The binder covered a mostly helical patch on a bacterial thiamine pyrophosphate-binding protein. Two neighboring stretches of the target formed this surface, both mixing hydrophobic side chains with polar ones.

Target sequence: MTTTVGQYLLDRLKDYGVRHVFGVPGDYNLEFLDLIEDDPGLEWVGNCNELNGAYASDGYGRINSMAALVTTFGVGELSAINGVAGSYAESVPVVKIVGMPSRNASINRRYMHHTLGDGEFMKFYDMYRAITVARTVLNKQNAKSEIDRVLAECALHKKPVYIGIPADVAHLSIDVSTPMIYKPKSDKKS

Starting design, a 66-residue minibinder: SQEERLRRARELLEDAREVLRNLPESDPEGREMVETMIQVIQNQIAMGGRYDAIYDFLARLLESYR

Here is the predicted structure of the unmutated complex.
Amino acid sequence: MTTTVGQYLLDRLKDYGVRHVFGVPGDYNLEFLDLIEDDPGLEWVGNCNELNGAYASDGYGRINSMAALVTTFGVGELSAINGVAGSYAESVPVVKIVGMPSRNASINRRYMHHTLGDGEFMKFYDMYRAITVARTVLNKQNAKSEIDRVLAECALHKKPVYIGIPADVAHLSIDVSTPMIYKPKSDKKS
Amino acid sequence: SQEERLRRARELLEDAREVLRNLPESDPEGREMVETMIQVIQNQIAMGGRYDAIYDFLARLLESYR
């Protein structure tokens, strides 16, 4: 079976019971948002800002099996961070989905002057480590396995996860003929 | 302790405000990022500084705008 990276993610979210997706449109998530708006099983719920979207997703995830929050890269994911941190502390299963610049755009532009290390998109990814139980940045090769893993971790632990989708990855074709069954580890840590 | 977390958050807030004052009006994207950091820190203070694991990253991010 062949689908796109973005559509595979949406289909797995629906499998986990997601029917509404919250967030704010931005430069790097427009193609992914088009997939949401075209999907008859999902409703896009736009929010005034990313923090409001994070609070709405928190509320949804408390009464639903999983919530999805879509923001853009950088300022958008920084704006949402306190809401996602609250979801982590309160054990609410929120999937934070970030539209990220393509690699070529990042190399050519302004992120080089505001990065903290080797990759501009990785600095916000690193920041979310403290408030998620799983994180990934998708590409064509890893999309199926990482989506399966990260969503299973979210469902098992009932805590936020982070999925970065570069702008030019959402429409890439992938083969998803048989899903690998991933069983998350259930270690308790103090 | 909560007192230590709040003290650190307030110090970071003052640092961010100083960075914003020194950013040129010709850099609206940099100013927006630092203004957003200020909002994040203010919200942290209102929450009692609870999620202090992000403070090291915020401090490092802020340094890139000095």

The binder's second helix lay along the target's Val75, Leu78, Ser79, Ile81 and Asn82. The following loop reached Ala85, Gly86 and Ala89, and the third helix met Ile81, Lys123, Phe124 and Met127. All structures and outcomes here were computed, and none was tested experimentally. Each candidate was built from the template, the best design up to that point, and compared with it.

## Candidate 1: T36F

The binder's Thr36, in the second helix, rested against the target's Val75, Leu78 and Ser79. In simulations of the complex, the T36F variant was predicted to bind less favorably than the template. It could not be placed reliably on the target, probably because a phenyl ring needs much more room than threonine.

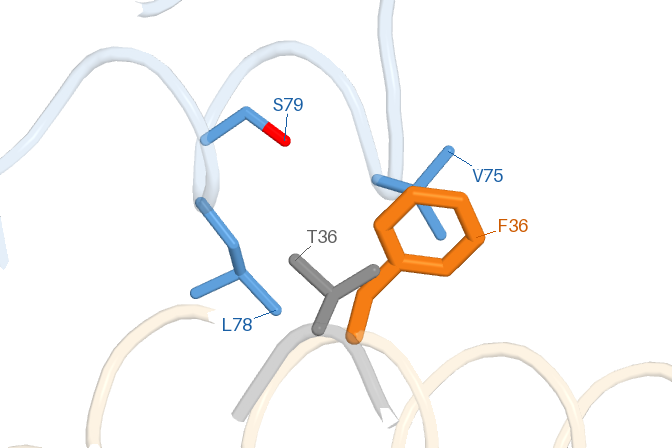
T36F beside the target's Val75, Leu78 and Ser79, with the old side chain in gray, the new one in orange and target residues in blue. Dashes in these pictures mark polar contacts in a single prediction; a bond that most other predictions lack is treated as absent in the text.

## Candidate 2: S64D

Ser64, near the end of the binder's third helix, had no consistent partner on the target. With S64D installed, predicted binding was about the same, and the template was kept. The aspartate formed a salt bridge with the target's Lys123, but exposed charges are already well solvated, so pairing them may have gained little.

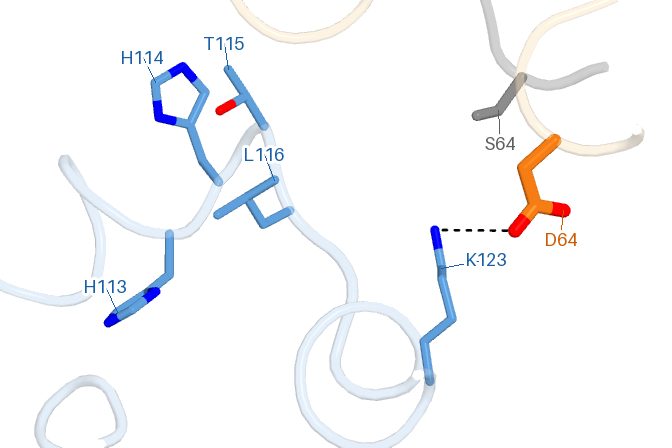
S64D with the target's Lys123 and His113 through Leu116.

## Candidate 3: E32K+T36A+Y65F

The binder's Glu32 touched the target's Val75, Thr36 touched Val75, Leu78 and Ser79, and Tyr65 made no lasting contact. Predicted binding decreased for this combination, and its position on the target was uncertain. Alanine may have left a gap at 36, though the charge reversal or the lost tyrosine hydroxyl could also have mattered.

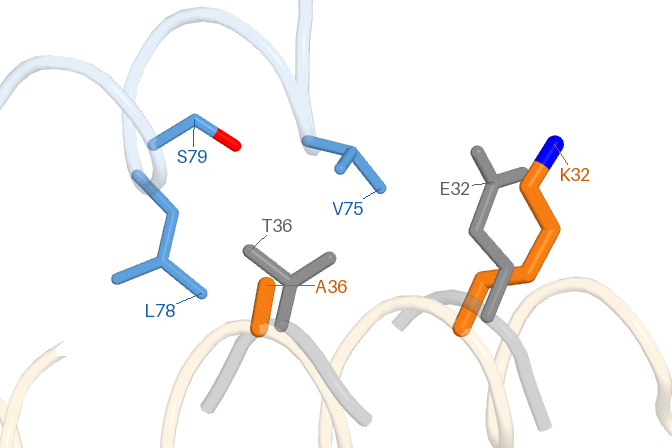
T36A and E32K near the target's Val75, Leu78 and Ser79.

## Candidate 4: L23I+I54A+L61I

In the binder's third helix, Ile54 leaned on the target's Ile81 and Leu61 on Phe124, while Leu23 sat in a loop without a regular target contact. With these replacements in place, the binder was predicted to underperform the template badly. No dependable complex emerged. Trimming residue 54 plausibly removed hydrophobic packing, but its effect was not separated from the others.

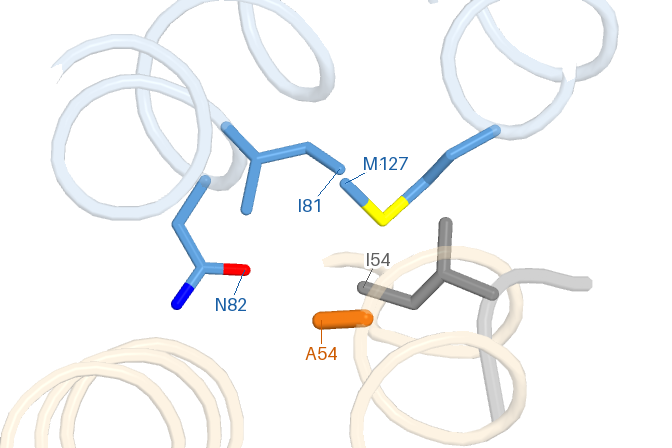
I54A, overlaid on the template's pose, with the target's Ile81, Asn82 and Met127.

## Candidate 5: N43D+Y51T+F57L

The binder's Asn43 grazed the target's Leu51 and Asn82. Its Tyr51 covered Ala85, Gly86 and Ala89, and Phe57 lay against Lys123 and Met127. Our model estimated that the three replacements diminished binding, and it found no trustworthy pose. Losing two aromatic rings and adding a charge at the interface were both possible causes.

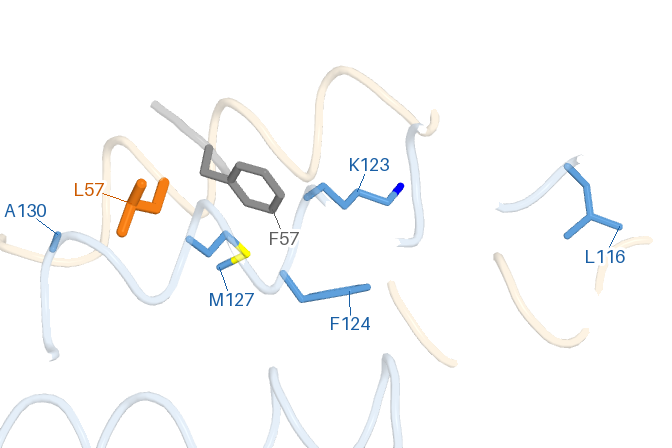
F57L among the target's Leu116, Lys123, Phe124, Met127 and Ala130.

## Candidate 6: V40I

The binder's Val40 nestled against the target's Leu78 and Ile81 and shared a backbone hydrogen bond with Asn82. The V40I variant was predicted to bind less favorably than the template and had no well-defined placement. Isoleucine adds just one carbon, suggesting that this central site had little room to spare.

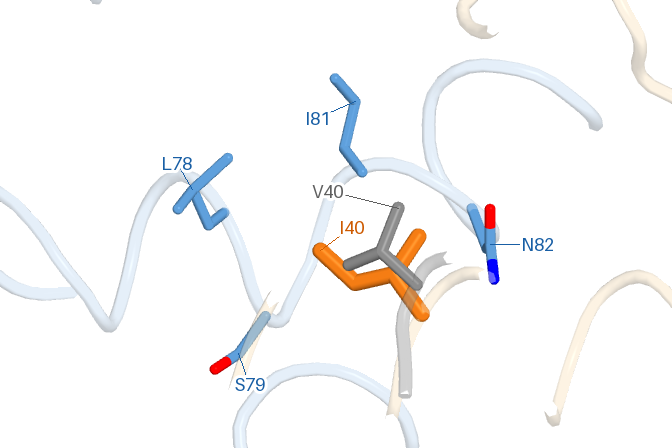
V40I with the target's Leu78, Ser79, Ile81 and Asn82.

## Candidate 7: E29F+F57W+Y65Q

Of these binder residues, only Phe57 consistently touched the target, at Lys123 and Met127. With the trio installed, the design was predicted to be an inferior binder. Its pose was unresolved, so the contacts offered no explanation, although tryptophan may have been too large at 57.

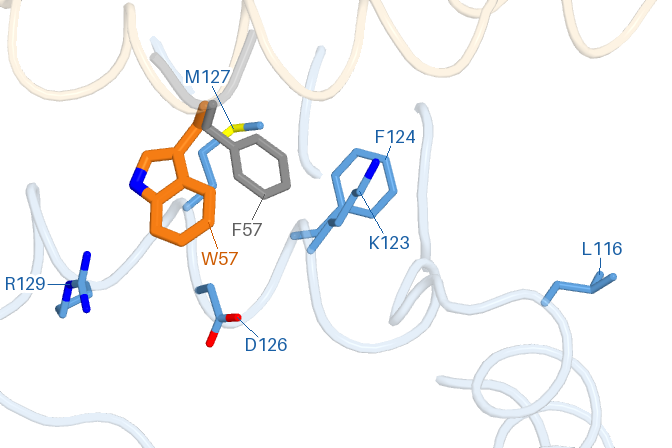
F57W near the target's Lys123, Phe124, Asp126 and Met127.

## Candidate 8: N43Q

Asn43, in the binder's second helix, only brushed the target's Leu51 and Asn82. Predicted binding increased with N43Q, which became the template. Gln43 hydrogen-bonded to Asn82, and the binder's Phe57 gained contact with the target's Asp126. Glutamine carries the same neutral amide on a longer arm, which apparently brought it within bonding distance.

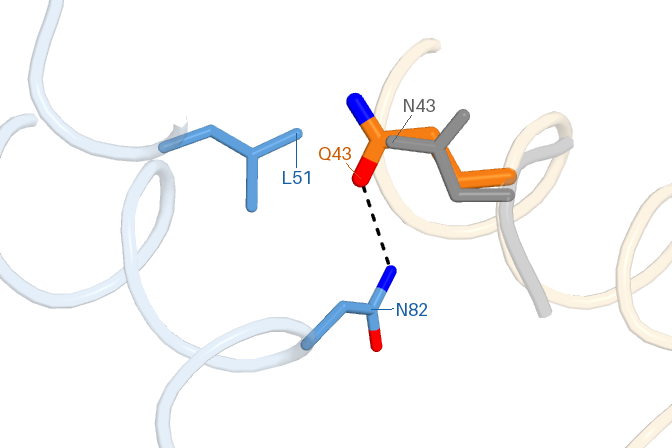
N43Q with the target's Leu51 and Asn82.

## Candidate 9: T36V+Y51F+L58Q

The binder's Thr36 met the target's Val75, Leu78 and Ser79, Tyr51 covered Ala85, Gly86 and Ala89, and Leu58 lightly touched Leu78 and Met127. With these replacements in place, the binder outperformed the template in the predictions, and all three were carried forward.

Val36 kept the same neighbors, Phe51 traded Ala89 for Asn82, and Gln58 had no persistent target contact. The first two replacements each removed a hydroxyl while largely preserving shape, which may have suited the mostly nonpolar surface beneath them. None could be credited individually.

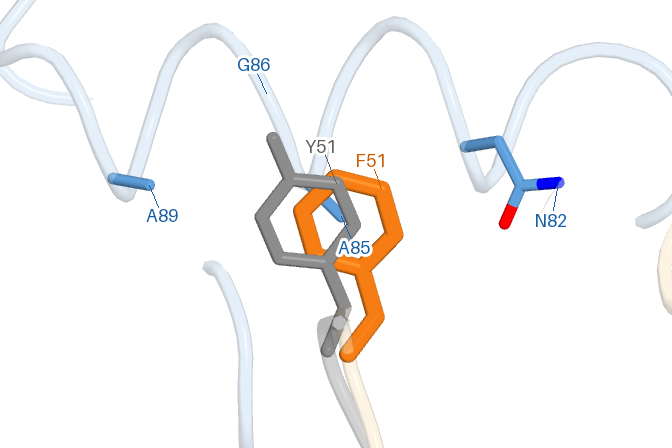
Y51F over the target's Asn82, Ala85, Gly86 and Ala89.

## Candidate 10: Q44A

The binder's Gln44, in the second helix, lay against the target's Asn82 and hydrogen-bonded to it. Our model estimated that Q44A greatly diminished binding. The variant had no reliable pose, likely because alanine could supply neither the hydrogen bond nor the same packing.

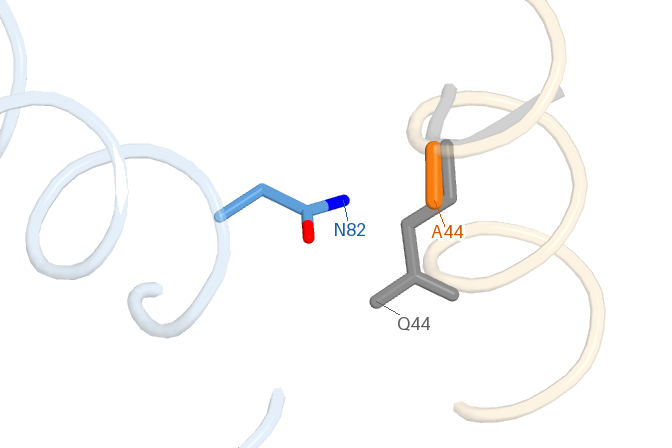
Q44A beside the target's Asn82.

## Candidate 11: Q44M

Here the binder's Gln44, with its hydrogen bond to the target's Asn82, gave way to a side chain of similar length. In simulations, Q44M was predicted to bind far less favorably than the template, and its placement was uncertain. Together with the alanine result, this suggested that filling the space was not enough and that Asn82 needed a polar partner.

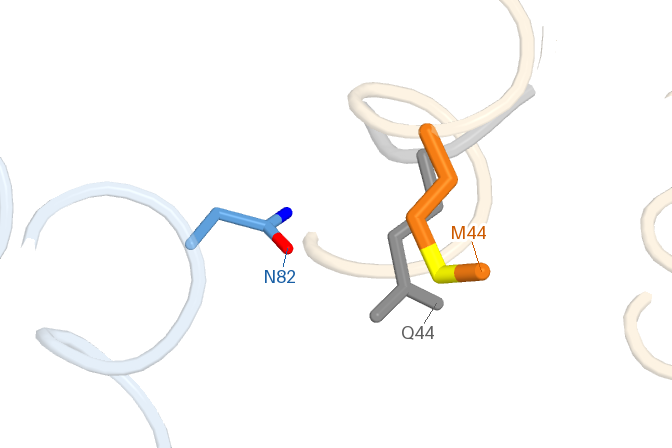
Q44M beside the target's Asn82.

## Candidate 12: Y65E

In the current template, Tyr65 of the binder's third helix hydrogen-bonded to the target's Glu120. With Y65E installed, the design was predicted to be a much poorer binder. It adopted a different pose, in which Glu65 had no stable target contact. Swapping a hydrogen-bond donor for a negative charge may have turned attraction to Glu120 into repulsion.

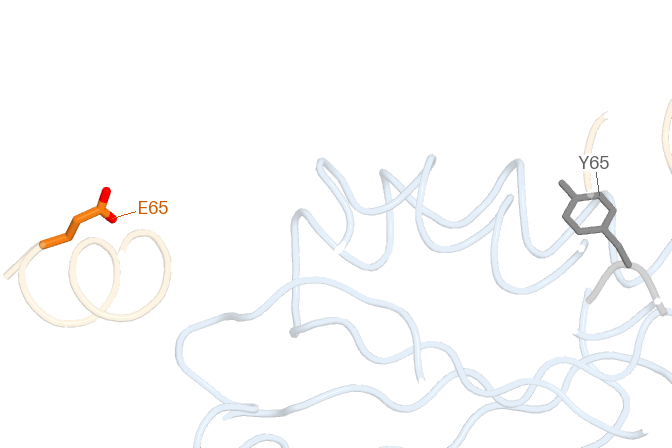
Y65E with the two binders superimposed and no target residue close enough to draw.

## Candidate 13: M37Q

The binder's Met37, in the second helix, rested on the target's Leu78. Predicted binding fell sharply with M37Q. Gln37 still reached Leu78, but the binder's Glu32 lost its contact with the target's Val75. An amide is costly to bury against leucine, so the preserved contact was probably a poorer one.

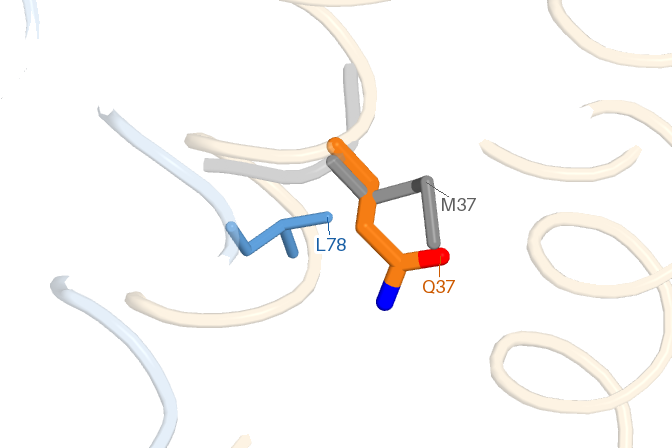
M37Q next to the target's Leu78.

## Candidate 14: M33V+V36L+F51S

The binder's Met33 spanned the target's Gly74, Val75, Leu78 and Phe124. Val36 met Val75, Leu78 and Ser79, and Phe51 covered Asn82, Ala85 and Gly86. With these replacements in place, the binder was predicted to fall far short of the template. No convincing pose was found. Shortening residue 33, enlarging 36 and removing the ring at 51 could each have spoiled the fit.

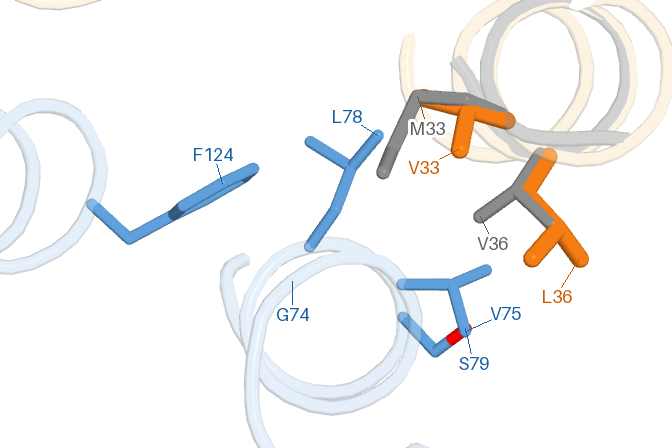
M33V and V36L, overlaid on the template's pose, with the target's Gly74, Val75, Leu78, Ser79 and Phe124.

## Candidate 15: E29K

Glu29, early in the binder's second helix, had no sustained contact with the target. Our model estimated that E29K diminished binding. Lys29 had no such contact either, so direct interactions did not explain the result. The target's Arg109 and Arg110 lay nearby, however, and may have favored a negative charge from a distance.

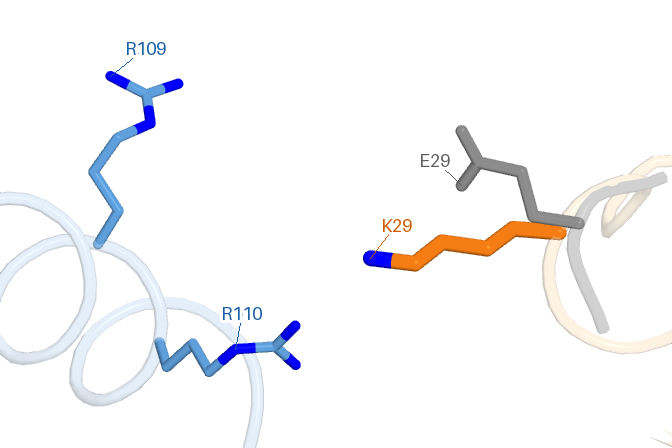
E29K near the target's Arg109 and Arg110.

## Candidate 16: G30K+M37D+V40I

The binder's Gly30 had no regular target partner, while Met37 touched the target's Leu78 and Val40 engaged Leu78, Ile81 and Asn82. This variant was computed to bind far less favorably than the template and could not be positioned with confidence. V40I had already lowered predicted binding alone, and a charged aspartate against Leu78 probably added to the cost.

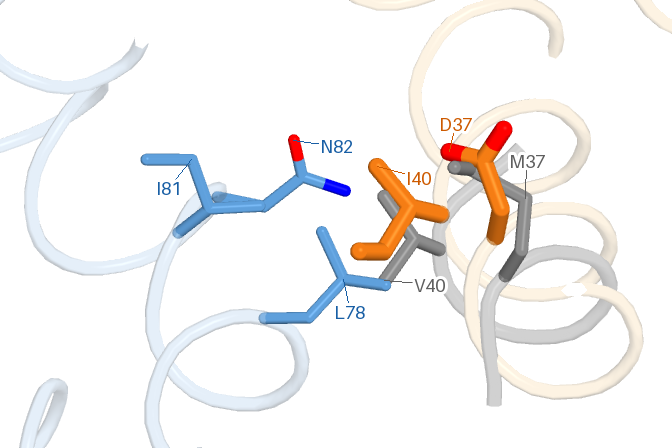
V40I and M37D with the target's Leu78, Ile81 and Asn82.

## Candidate 17: E32R+V36T+A53G

The binder's Glu32 lay against the target's Val75, Val36 against Val75, Leu78 and Ser79, and Ala53 just skimmed Ala130. With the three replacements installed, the design was predicted to be a markedly inferior binder.

Arg32 only grazed Val75, and Thr36 lacked the Ser79 contact. Gly53 still skimmed Ala130, which the binder's Phe57 now touched too. Looser packing around Val75 or a helix-weakening glycine might have been responsible.

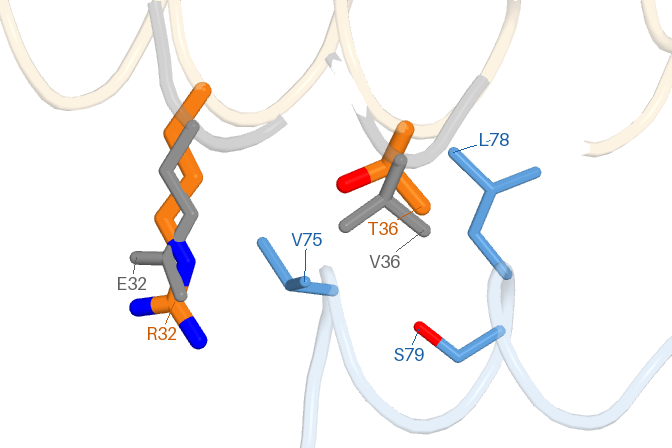
V36T and E32R near the target's Val75, Leu78 and Ser79.

## Candidate 18: I54L

Ile54, in the binder's third helix, leaned on the target's Ile81. Predicted binding increased with I54L, and the replacement was kept. Leu54 held on to Ile81 and also reached the target's Ile131. Leucine branches farther from the backbone than isoleucine, which likely let it bridge the two hydrophobic side chains.

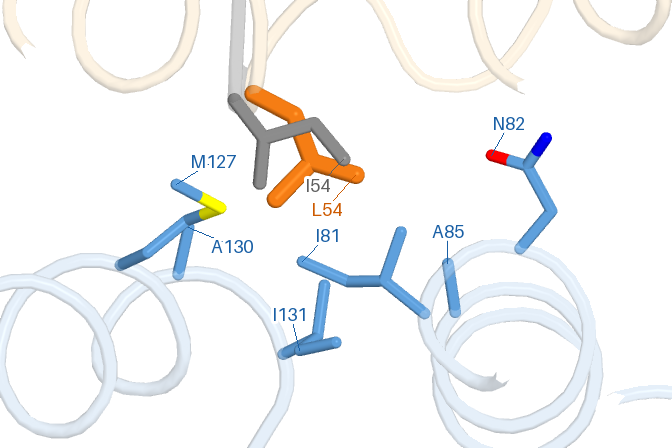
I54L among the target's Ile81, Asn82, Ala85, Met127, Ala130 and Ile131.

## What the predictions favor

Candidate 18 was the best design overall, carrying T36V+N43Q+Y51F+I54L+L58Q. It was predicted to bind far better than the starting design, with a confidently modelled interface.

Final design: SQEERLRRARELLEDAREVLRNLPESDPEGREMVEVMIQVIQQQIAMGGRFDALYDFQARLLESYR

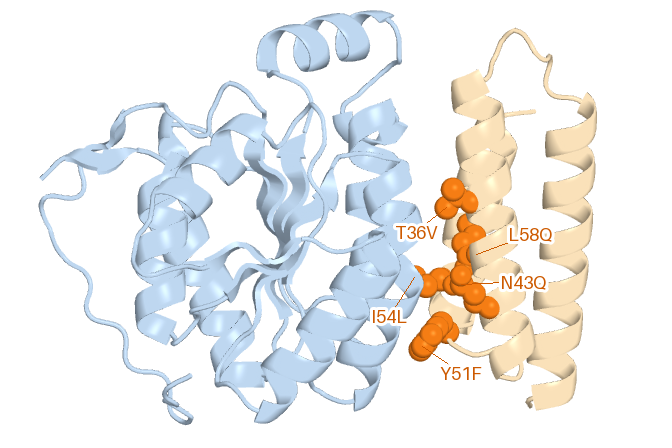
The whole final complex, with the target in pale blue, the binder in pale orange and side chains that differ from the start as orange spheres.

The predictions favored closely fitted hydrophobic side chains over the target's Val75, Leu78 and Ile81: methionines at binder positions 33 and 37, compact valines at 36 and 40, and a leucine at 54 that also reached Ile131. The binder's Phe51 covered the small Ala85 and Gly86, while Phe57 and Leu61 together covered Phe124 and Met127.

The target's Asn82 was best served by neutral amides, with glutamines at binder positions 43 and 44 both hydrogen-bonding to it. Around the rim of the final model, the binder's Arg50 paired with the target's Glu90 and Ser64 hydrogen-bonded to Lys123, although an earlier salt bridge to that lysine brought no clear predicted gain.

The predictions argued against extra bulk at binder positions 36 and 40, a polar side chain at 37 and a nonpolar one at 44. They also discouraged a positive charge at 29, near the target's arginines, and a negative charge at 65, near its Glu120.